# Substitutions in a nanobody against a GNAT acetyltransferase

The target is a GNAT family acetyltransferase from Alphaproteobacteria.

Target sequence: MDGGAGEARRGAGDMIVRQAGPADAAAMSAVLHPILTGWNSARSGDAETVLTRYIDDPDRLSCAVACEGERILGFQSLKLARAGNVYDLPAGWGIIGTYVAGDAGRRGIGRALFTETLAAARRAGLAHIDATIGADNAQGLPYYSALGFQTWRELDGAVGKRFDLSATEQTEGT

Starting nanobody, numbered sequentially along the chain: EVQLVESGGGVVQPGGSLRLSCVASRIDVKYSPMAWYRQTPGNQRDWLATITRRGYTVYADSVKGRFTVSRDNAKNTVYLQMNSLRPEDTALYYCRDVNNDYWGQGTLVTVSS

Predicted starting complex, target first:
């Protein structure tokens, strides 16, 4: 038996979503670096930056990786906003960032990552998650809208989209 | 595998204080953000507070200023200090690892005159 019926082939062996650990830094960099280069960003995408800014960030609430074997297909970071954060967000909001390999974009990787990230956001009691997205980011803007984020502010060169956790979560969190 | 054990609950008069403890096993709490919840009969569990890996905290409005979460990583323990307790704080209290889907049995706090 090849690991059971076609159901095993569709779900159980193809992709796993889990929390990132230090051993993932190089594979996450392989995703991040090309994306930043394509954005013409001055930000570093090397493995040391991934380790310090995502995996070991002190404000990390979640850093989900989607992986297939040893290859990481994408990752999604959720951090807790502190007072005075660089995005000028209210303290206690979530800050989300999403990075998916270009050849994995049509496989539902971003939605699978968000399922895990949203669960962590609910466990942490967040009421809101902000995505600050480049205004010309043709992939990021529709991605967050499809997940249920809605525009709540416009910035110079960027759009802020917010996910509001439900009234049911407010009742559970009060 | 992962086990979270809450303790320190009891009966206290309004205006009193209690300190709850959450001891973890099979997980090192220094690597995890941790949260406290409570549940009253017939209701869903309510989030109270979250503490990040480095000790930054956020609170639900209903407990802000009265409750304080802290951690002692050497003891693999998270605490909830509850002050100025009210009858509506009567509940079963739980701690939780933000990245795990486990619940313990909780510890009962009863605030009554």
């Amino acid at each position: 038996m090849d690991g059971g019926a076609g159901e095993a082939r569709r779900g159980a062996g193809d992709m796993i979503v889990r929390q990132a650990g230090p051993a993932d830094a190089a594979a996450m960099s392989a995703v991040l670096h090309p994306i930043l280069t394509g954005w013409n960003s001055a930000r570093s995408g090397d493995a040391e930056t991934v380790l310090t800014r995502y995996i070991d960030d002190p404000d990390r609430l979640s850093c989900a990786v989607a992986c297939e074997g040893e290859r990481i297909l994408g990752f999604q970071s959720l951090k807790l906003a502190r007072a005075g954060n660089v995005y000028d967000l209210p303290a206690g909001w979530g800050i989300i960032g999403t990075y998916v390999a270009g050849d994995a974009g049509r496989r539902g990787i971003g939605r699978a990552l968000f399922t895990e990230t949203l669960a962590a956001a609910r466990r942490a009691g967040l009421a809101h998650i902000d995505a600050t997205i480049g205004a010309d980011n043709a992939q990021g803007l529709p991605y967050y809208s499809a997940l249920g984020f809605q525009t709540w502010r416009e910035l110079d060169g960027a759009v802020g989209k917010r996910f509001d956790l439900s009234a049911t979560e407010q009742t559970e969190g009060t | 595998e992962v086990q979270l054990v809450e303790s320190g609950g009891g009966v206290v008069q309004p205006g009193g204080s209690l300190r709850l403890s959450c001891v973890a096993s099979r997980i090192d709490v220094k690597y995890s953000p941790m949260a406290w919840y409570r549940q009253t009969p017939g209701n869903q569990r309510d989030w109270l507070a979250t503490i990040t890996r480095r000790g930054y905290t956020v609170y639900a409005d209903s407990v802000k200023g009265r409750f304080t979460v802290s951690r002692d990583n050497a003891k693999n323990t998270v605490y909830l200090q509850m002050n100025s307790l009210r009858p509506e704080d009567t509940a079963l209290y739980y701690c939780r690892d933000v990245n795990n889907d486990y619940w313990g049995q909780g510890t009962l706090v009863t605030v009554s005159s």

All structures here are modelled, so every effect on binding is a prediction rather than a measurement.

Variant 1. What happens when the binder has arginine in place of Lys30, serine in place of Thr52 and aspartate in place of Asn99? Lys30 has no steady contact, Thr52 touches target Leu80, and Asn99 meets target Gln19 and hydrogen-bonds to Leu61's backbone. Prediction: Computed binding goes down sharply, and no reliable pose emerges. Partly burying a charge at position 99 may contribute.

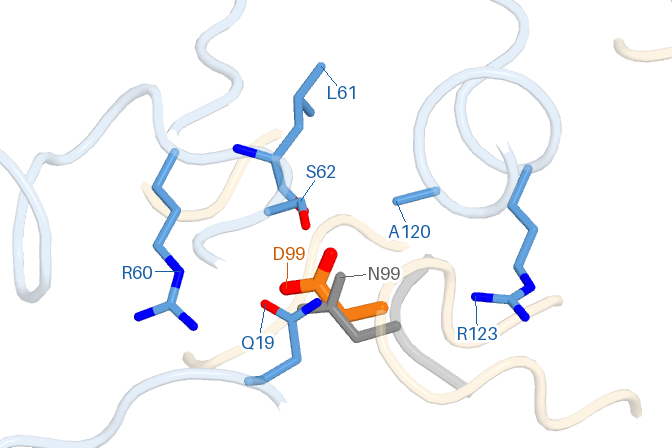
Aspartate in place of Asn99 near target Gln19 and Leu61, with the old side chain gray, the new orange and the target blue. Throughout, dashed lines are the polar contacts of just the one model drawn; the description keeps to bonds found in a majority of the models.

Variant 2. Binder Arg53 forms a salt bridge with target Asp56, Tyr56 rests on target Leu80 and Arg82, and Asn100's backbone hydrogen-bonds to target Arg123. How do valine, serine and tyrosine fare in their respective places? Prediction: The modelled interaction gets much weaker, with no dependable placement. The smaller side chains at 53 and 56 may leave target surface uncovered.

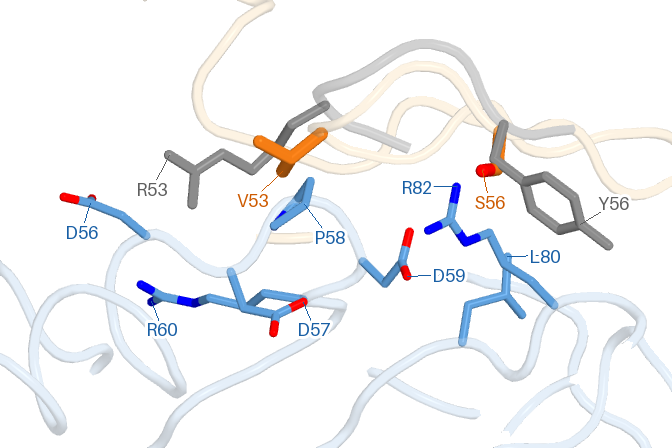
Serine in place of Tyr56 and valine in place of Arg53, near target Asp56, Leu80 and Arg82.

Variant 3. What about phenylalanine in place of Arg53, the partner of target Asp56, and glutamate in place of Val98, which nestles against target Ala120, Arg123 and Ala124? Prediction: The pair is predicted to weaken binding greatly. The new contacts are uncertain, but a carboxylate probably suits the two nonpolar alanines poorly.

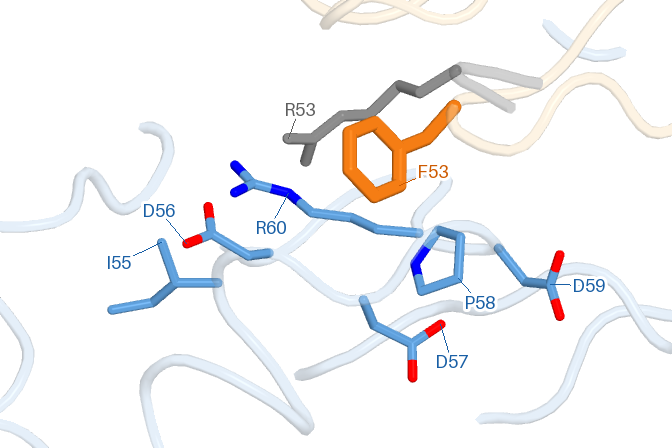
Phenylalanine in place of Arg53, near target Asp56 and Arg60.

Variant 4. Binder Pro33 touches target Leu61, Tyr56 covers target Leu80 and Arg82, and Asn99 meets target Gln19. What follows from alanine, phenylalanine and arginine in their respective places? Prediction: Computed binding goes far down, leaving the pose unresolved. Repulsion between the new Arg99 and target Arg60 is one possible cause.

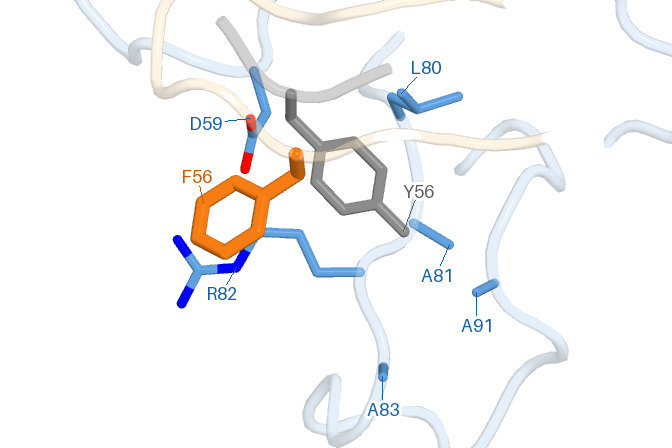
Phenylalanine in place of Tyr56, near target Leu80 and Arg82.

Variant 5. How does the binder respond to tyrosine in place of Arg96, which lies against the like-charged target Arg123, and serine in place of Asn99, beside target Gln19? Prediction: Its modelled interaction gets much weaker, without a settled pose. Removing an apparent repulsion is not enough here, perhaps because useful packing goes with it.

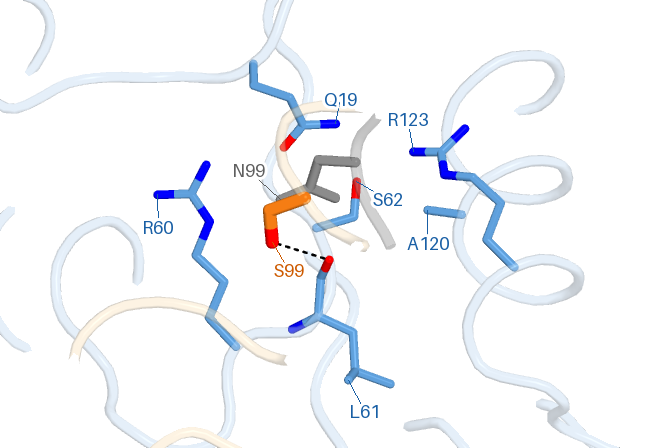
Serine in place of Asn99, near target Gln19 and Leu61.

Variant 6. Binder Val98 sits against the target helix at Ala124, Asn99 touches target Gln19, and Asp101 forms a salt bridge with target Arg123. What if histidine, valine and serine take their respective places? Prediction: Together they are predicted to weaken binding severely. No clear arrangement appears, though losing the charge pair plausibly contributes.

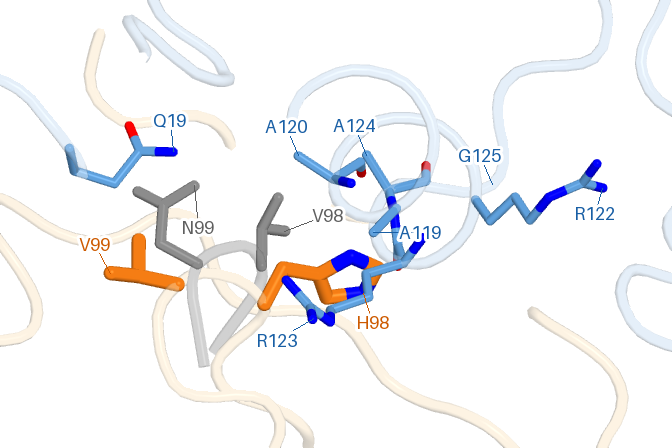
Histidine in place of Val98 and valine in place of Asn99, near target Gln19 and Arg123.

Variant 7. What comes of leucine in place of Val98 and lysine in place of Asp101, two binder residues that contact target Arg123? Prediction: Computed binding drops steeply, and the contacts cannot be assigned. Lysine probably turns attraction into repulsion, while leucine may crowd the helix.

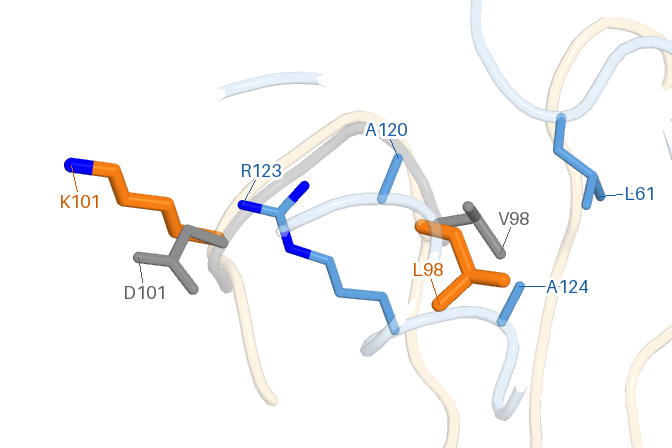
Leucine in place of Val98 and lysine in place of Asp101, near target Arg123 and Ala124.

Variant 8. Binder Tyr56 and Val58 both lean on target Leu80. What do glutamine in place of Tyr56 and phenylalanine in place of Val58 do? Prediction: The modelled interaction becomes far weaker, with no trustworthy pose. The ring at 58 may be too bulky, although its effect is not isolated.

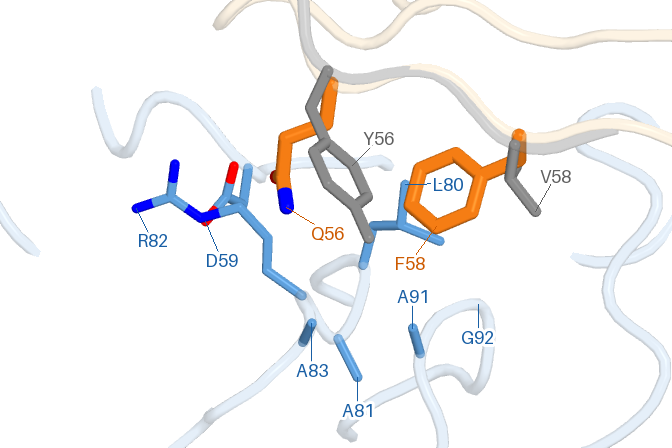
Glutamine in place of Tyr56 and phenylalanine in place of Val58, near target Leu80 and Arg82.

Variant 9. Binder Thr50 hydrogen-bonds to the backbone of target Ala124, while Arg96 and Val98 touch target Arg123. How do serine, phenylalanine and proline perform in their respective places? Prediction: They are predicted to weaken binding greatly, and the placement is uncertain. Proline lacks a backbone NH and restricts the loop, so it may disrupt position 98's backbone hydrogen bond to target Arg123.

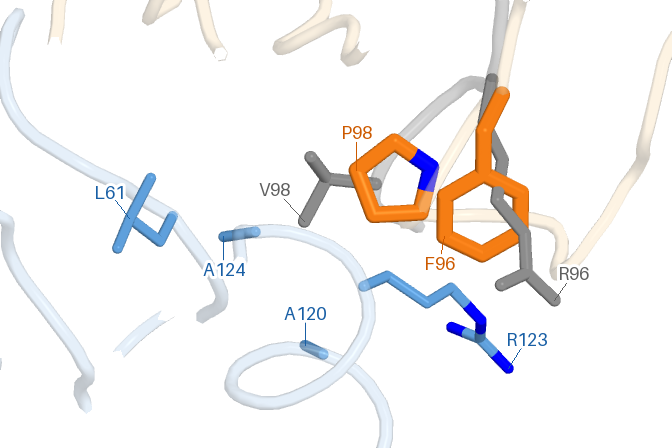
Proline in place of Val98 and phenylalanine in place of Arg96, near target Arg123.

Variant 10. What is the effect of tryptophan in place of Tyr56, on target Leu80 and Arg82, with arginine in place of Val98, on the target helix? Prediction: Computed binding goes down heavily, so the starting design remains the running best. No firm pose emerges, but a long cation beside target Arg123 seems unfavorable.

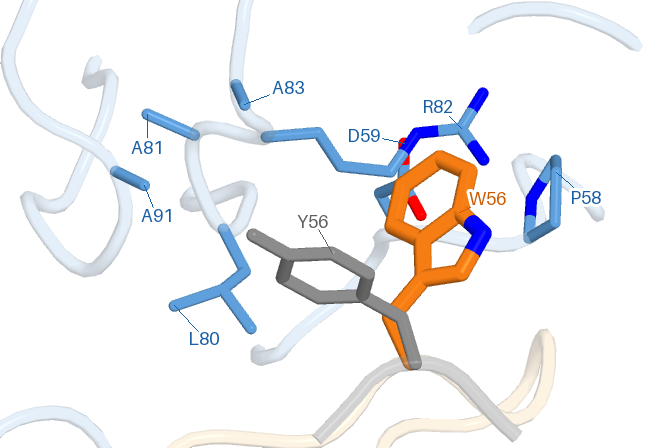
Tryptophan in place of Tyr56, near target Leu80 and Arg82.

Variant 11. What about arginine in place of Lys30, which lacks a steady contact, and leucine in place of Asn99, which touches target Gln19 and hydrogen-bonds to Leu61's backbone? Prediction: The modelled interaction gets much stronger, and both substitutions enter the running best. Arg30 still has no steady partner. Leu99 gives up the hydrogen bond and lies against target Gln19 and Arg60, whose methylene groups plausibly suit a nonpolar neighbor, though its effect is not tested alone. Elsewhere, binder Arg53 gains contact with target Pro58, and Arg54 gains a backbone hydrogen bond to that proline and a salt bridge with target Asp59. Binder Tyr37 and Val98 lose some packing against the helix.

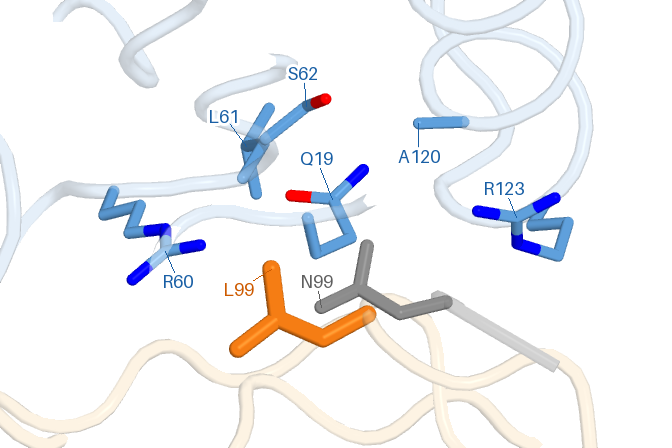
Leucine in place of Asn99, near target Gln19 and Arg60.

Variant 12. Binder Arg53 engages target Asp56 and Pro58, Tyr56 contacts target Leu80, Arg82 and Ala83, and Leu99 meets target Gln19 and Arg60. What if lysine, glutamine and isoleucine take their respective places? Prediction: Computed binding goes up, and all three are carried forward. Each keeps its predecessor's packing, although the salt bridge to target Asp56 and the hydrogen bond to Ala83 disappear. Binder Thr52 gains a hydrogen bond to target Pro58's backbone, and both Thr52 and Arg54 settle against target Asp59. Binder Tyr37 loses its bond to target Arg122, and Val58 loosens from target Leu80. A closer fit along the target loop may outweigh these losses.

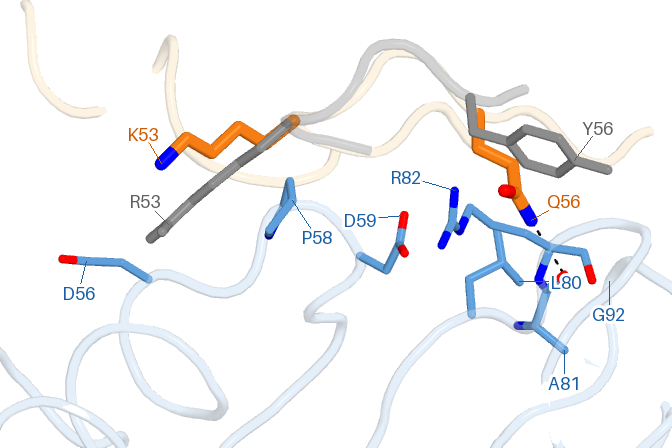
Glutamine in place of Tyr56 and lysine in place of Arg53, near target Pro58, Leu80 and Arg82.

Variant 13. How does the running best respond to phenylalanine in place of Pro33, on target Leu61, and tryptophan in place of Arg54, on target Pro58, Asp59 and Arg82? Prediction: The modelled interaction gets far weaker, with no reliable geometry. The rings may crowd the interface, and tryptophan cannot keep the salt bridge.

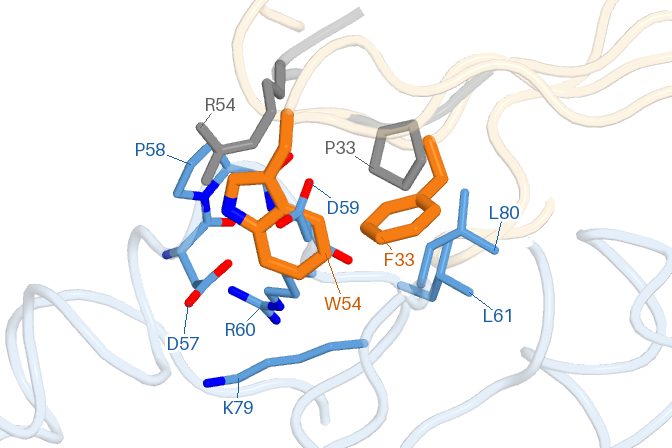
Tryptophan in place of Arg54 and phenylalanine in place of Pro33, near target Asp59 and Leu61.

Variant 14. Binder Ala35 grazes target Arg123, Arg54 pairs with target Asp59, and Val98 rests on target Arg123 and Ala124. What do glutamine, glutamate and serine do in their respective places? Prediction: Computed binding falls a long way, and the pose is undetermined. Glutamate would probably repel target Asp59, while serine offers less nonpolar surface than valine.

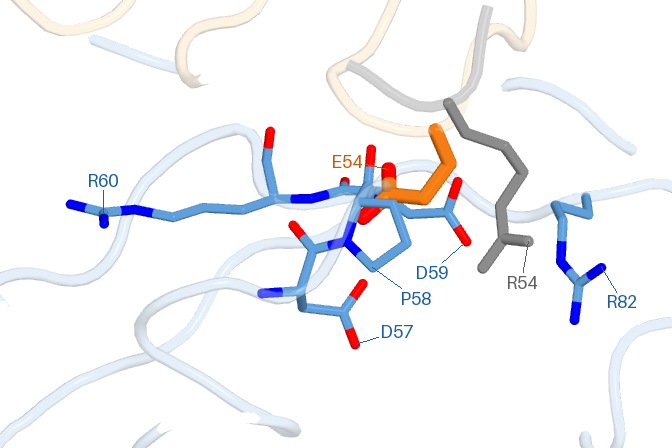
Glutamate in place of Arg54, near target Asp59 and Arg82.

Variant 15. Binder Thr52 contacts target Pro58, Asp59 and Leu80, Val58 brushes that leucine, and Asp101 pairs with target Arg123. What follows from tyrosine, asparagine and glycine in their respective places? Prediction: This variant is predicted to weaken binding greatly. Tyr52 lies against target Leu61 and Leu80 and hydrogen-bonds to Ala124's backbone, while Asn58 bonds to the backbone of target Gly125. However, position 52 leaves its former loop partners, Gly101 forms no salt bridge, and binder Tyr37 and Trp47 lose their hydrogen bonds to the helix. The new contacts apparently cannot repay those losses.

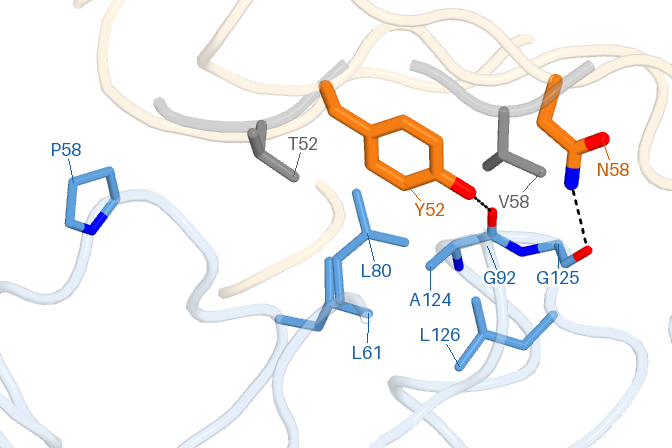
Tyrosine in place of Thr52 and asparagine in place of Val58, near target Leu61, Leu80 and Gly125.

Variant 16. What happens with tyrosine in place of each of Pro33, Gln56 and Arg96, which touch target Leu61, Leu80 and Arg123 respectively? Prediction: Computed binding goes down sharply, without a dependable pose. Earlier designs accommodate Tyr56, so crowding at 33 or 96 is the likelier explanation.

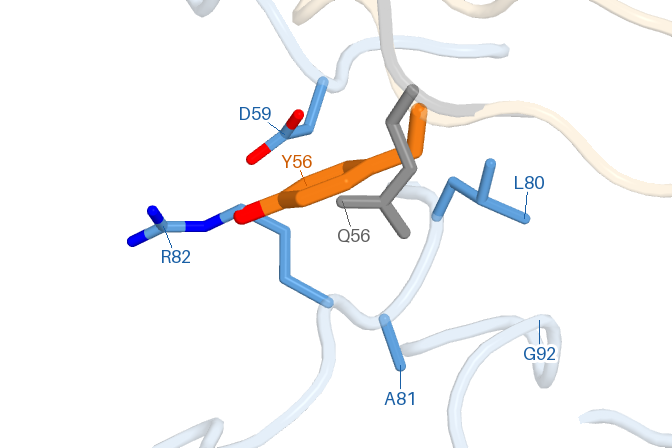
Tyrosine in place of Gln56, near target Leu80 and Arg82.

Variant 17. What comes of phenylalanine in place of Ala35, which only just reaches target Arg123, and serine in place of Asp101, that arginine's salt-bridge partner? Prediction: The modelled interaction gets much weaker. The contacts are unresolved, but added bulk and a lost charge pair could both contribute.

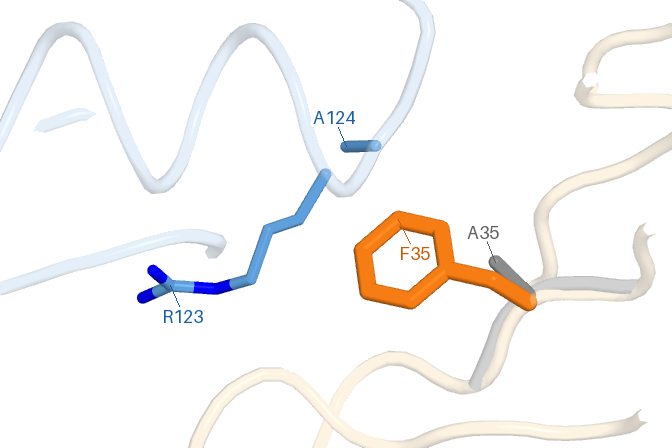
Phenylalanine in place of Ala35, near target Arg123 and Ala124.

The overall best is variant 12, with far stronger predicted binding than the start. It carries Arg30, Lys53, Gln56 and Ile99.

Final sequence: EVQLVESGGGVVQPGGSLRLSCVASRIDVRYSPMAWYRQTPGNQRDWLATITKRGQTVYADSVKGRFTVSRDNAKNTVYLQMNSLRPEDTALYYCRDVINDYWGQGTLVTVSS

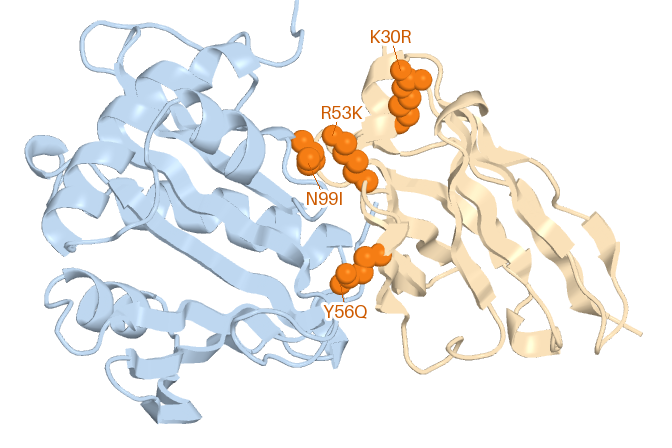
The final complex, with the target pale blue, the binder pale orange and side chains that differ from the start as orange spheres.

The predictions favor a binder that holds both the target helix end at Arg123 and Ala124 and the target loop at Pro58 and Asp59. At the helix, binder Tyr37, Trp47 and Thr50 hydrogen-bond to the target backbone, Arg96 and compact Val98 supply packing, and Asp101 supplies a negative charge. At the loop, the favored binder residues are a small hydrogen-bonding Thr52, a long Lys53 and a positive Arg54. Binder Pro33 covers target Leu61, Gln56 covers target Leu80 and Arg82, and the best designs set leucine or isoleucine at 99 against target Gln19 and Arg60.

The predictions disfavor variants with aromatic rings at binder positions 33, 35, 52, 53, 58 or 96, a replacement for Val98, or a lost or reversed charge at 54 or 101. Because every variant combines substitutions, these preferences for individual positions remain inferences.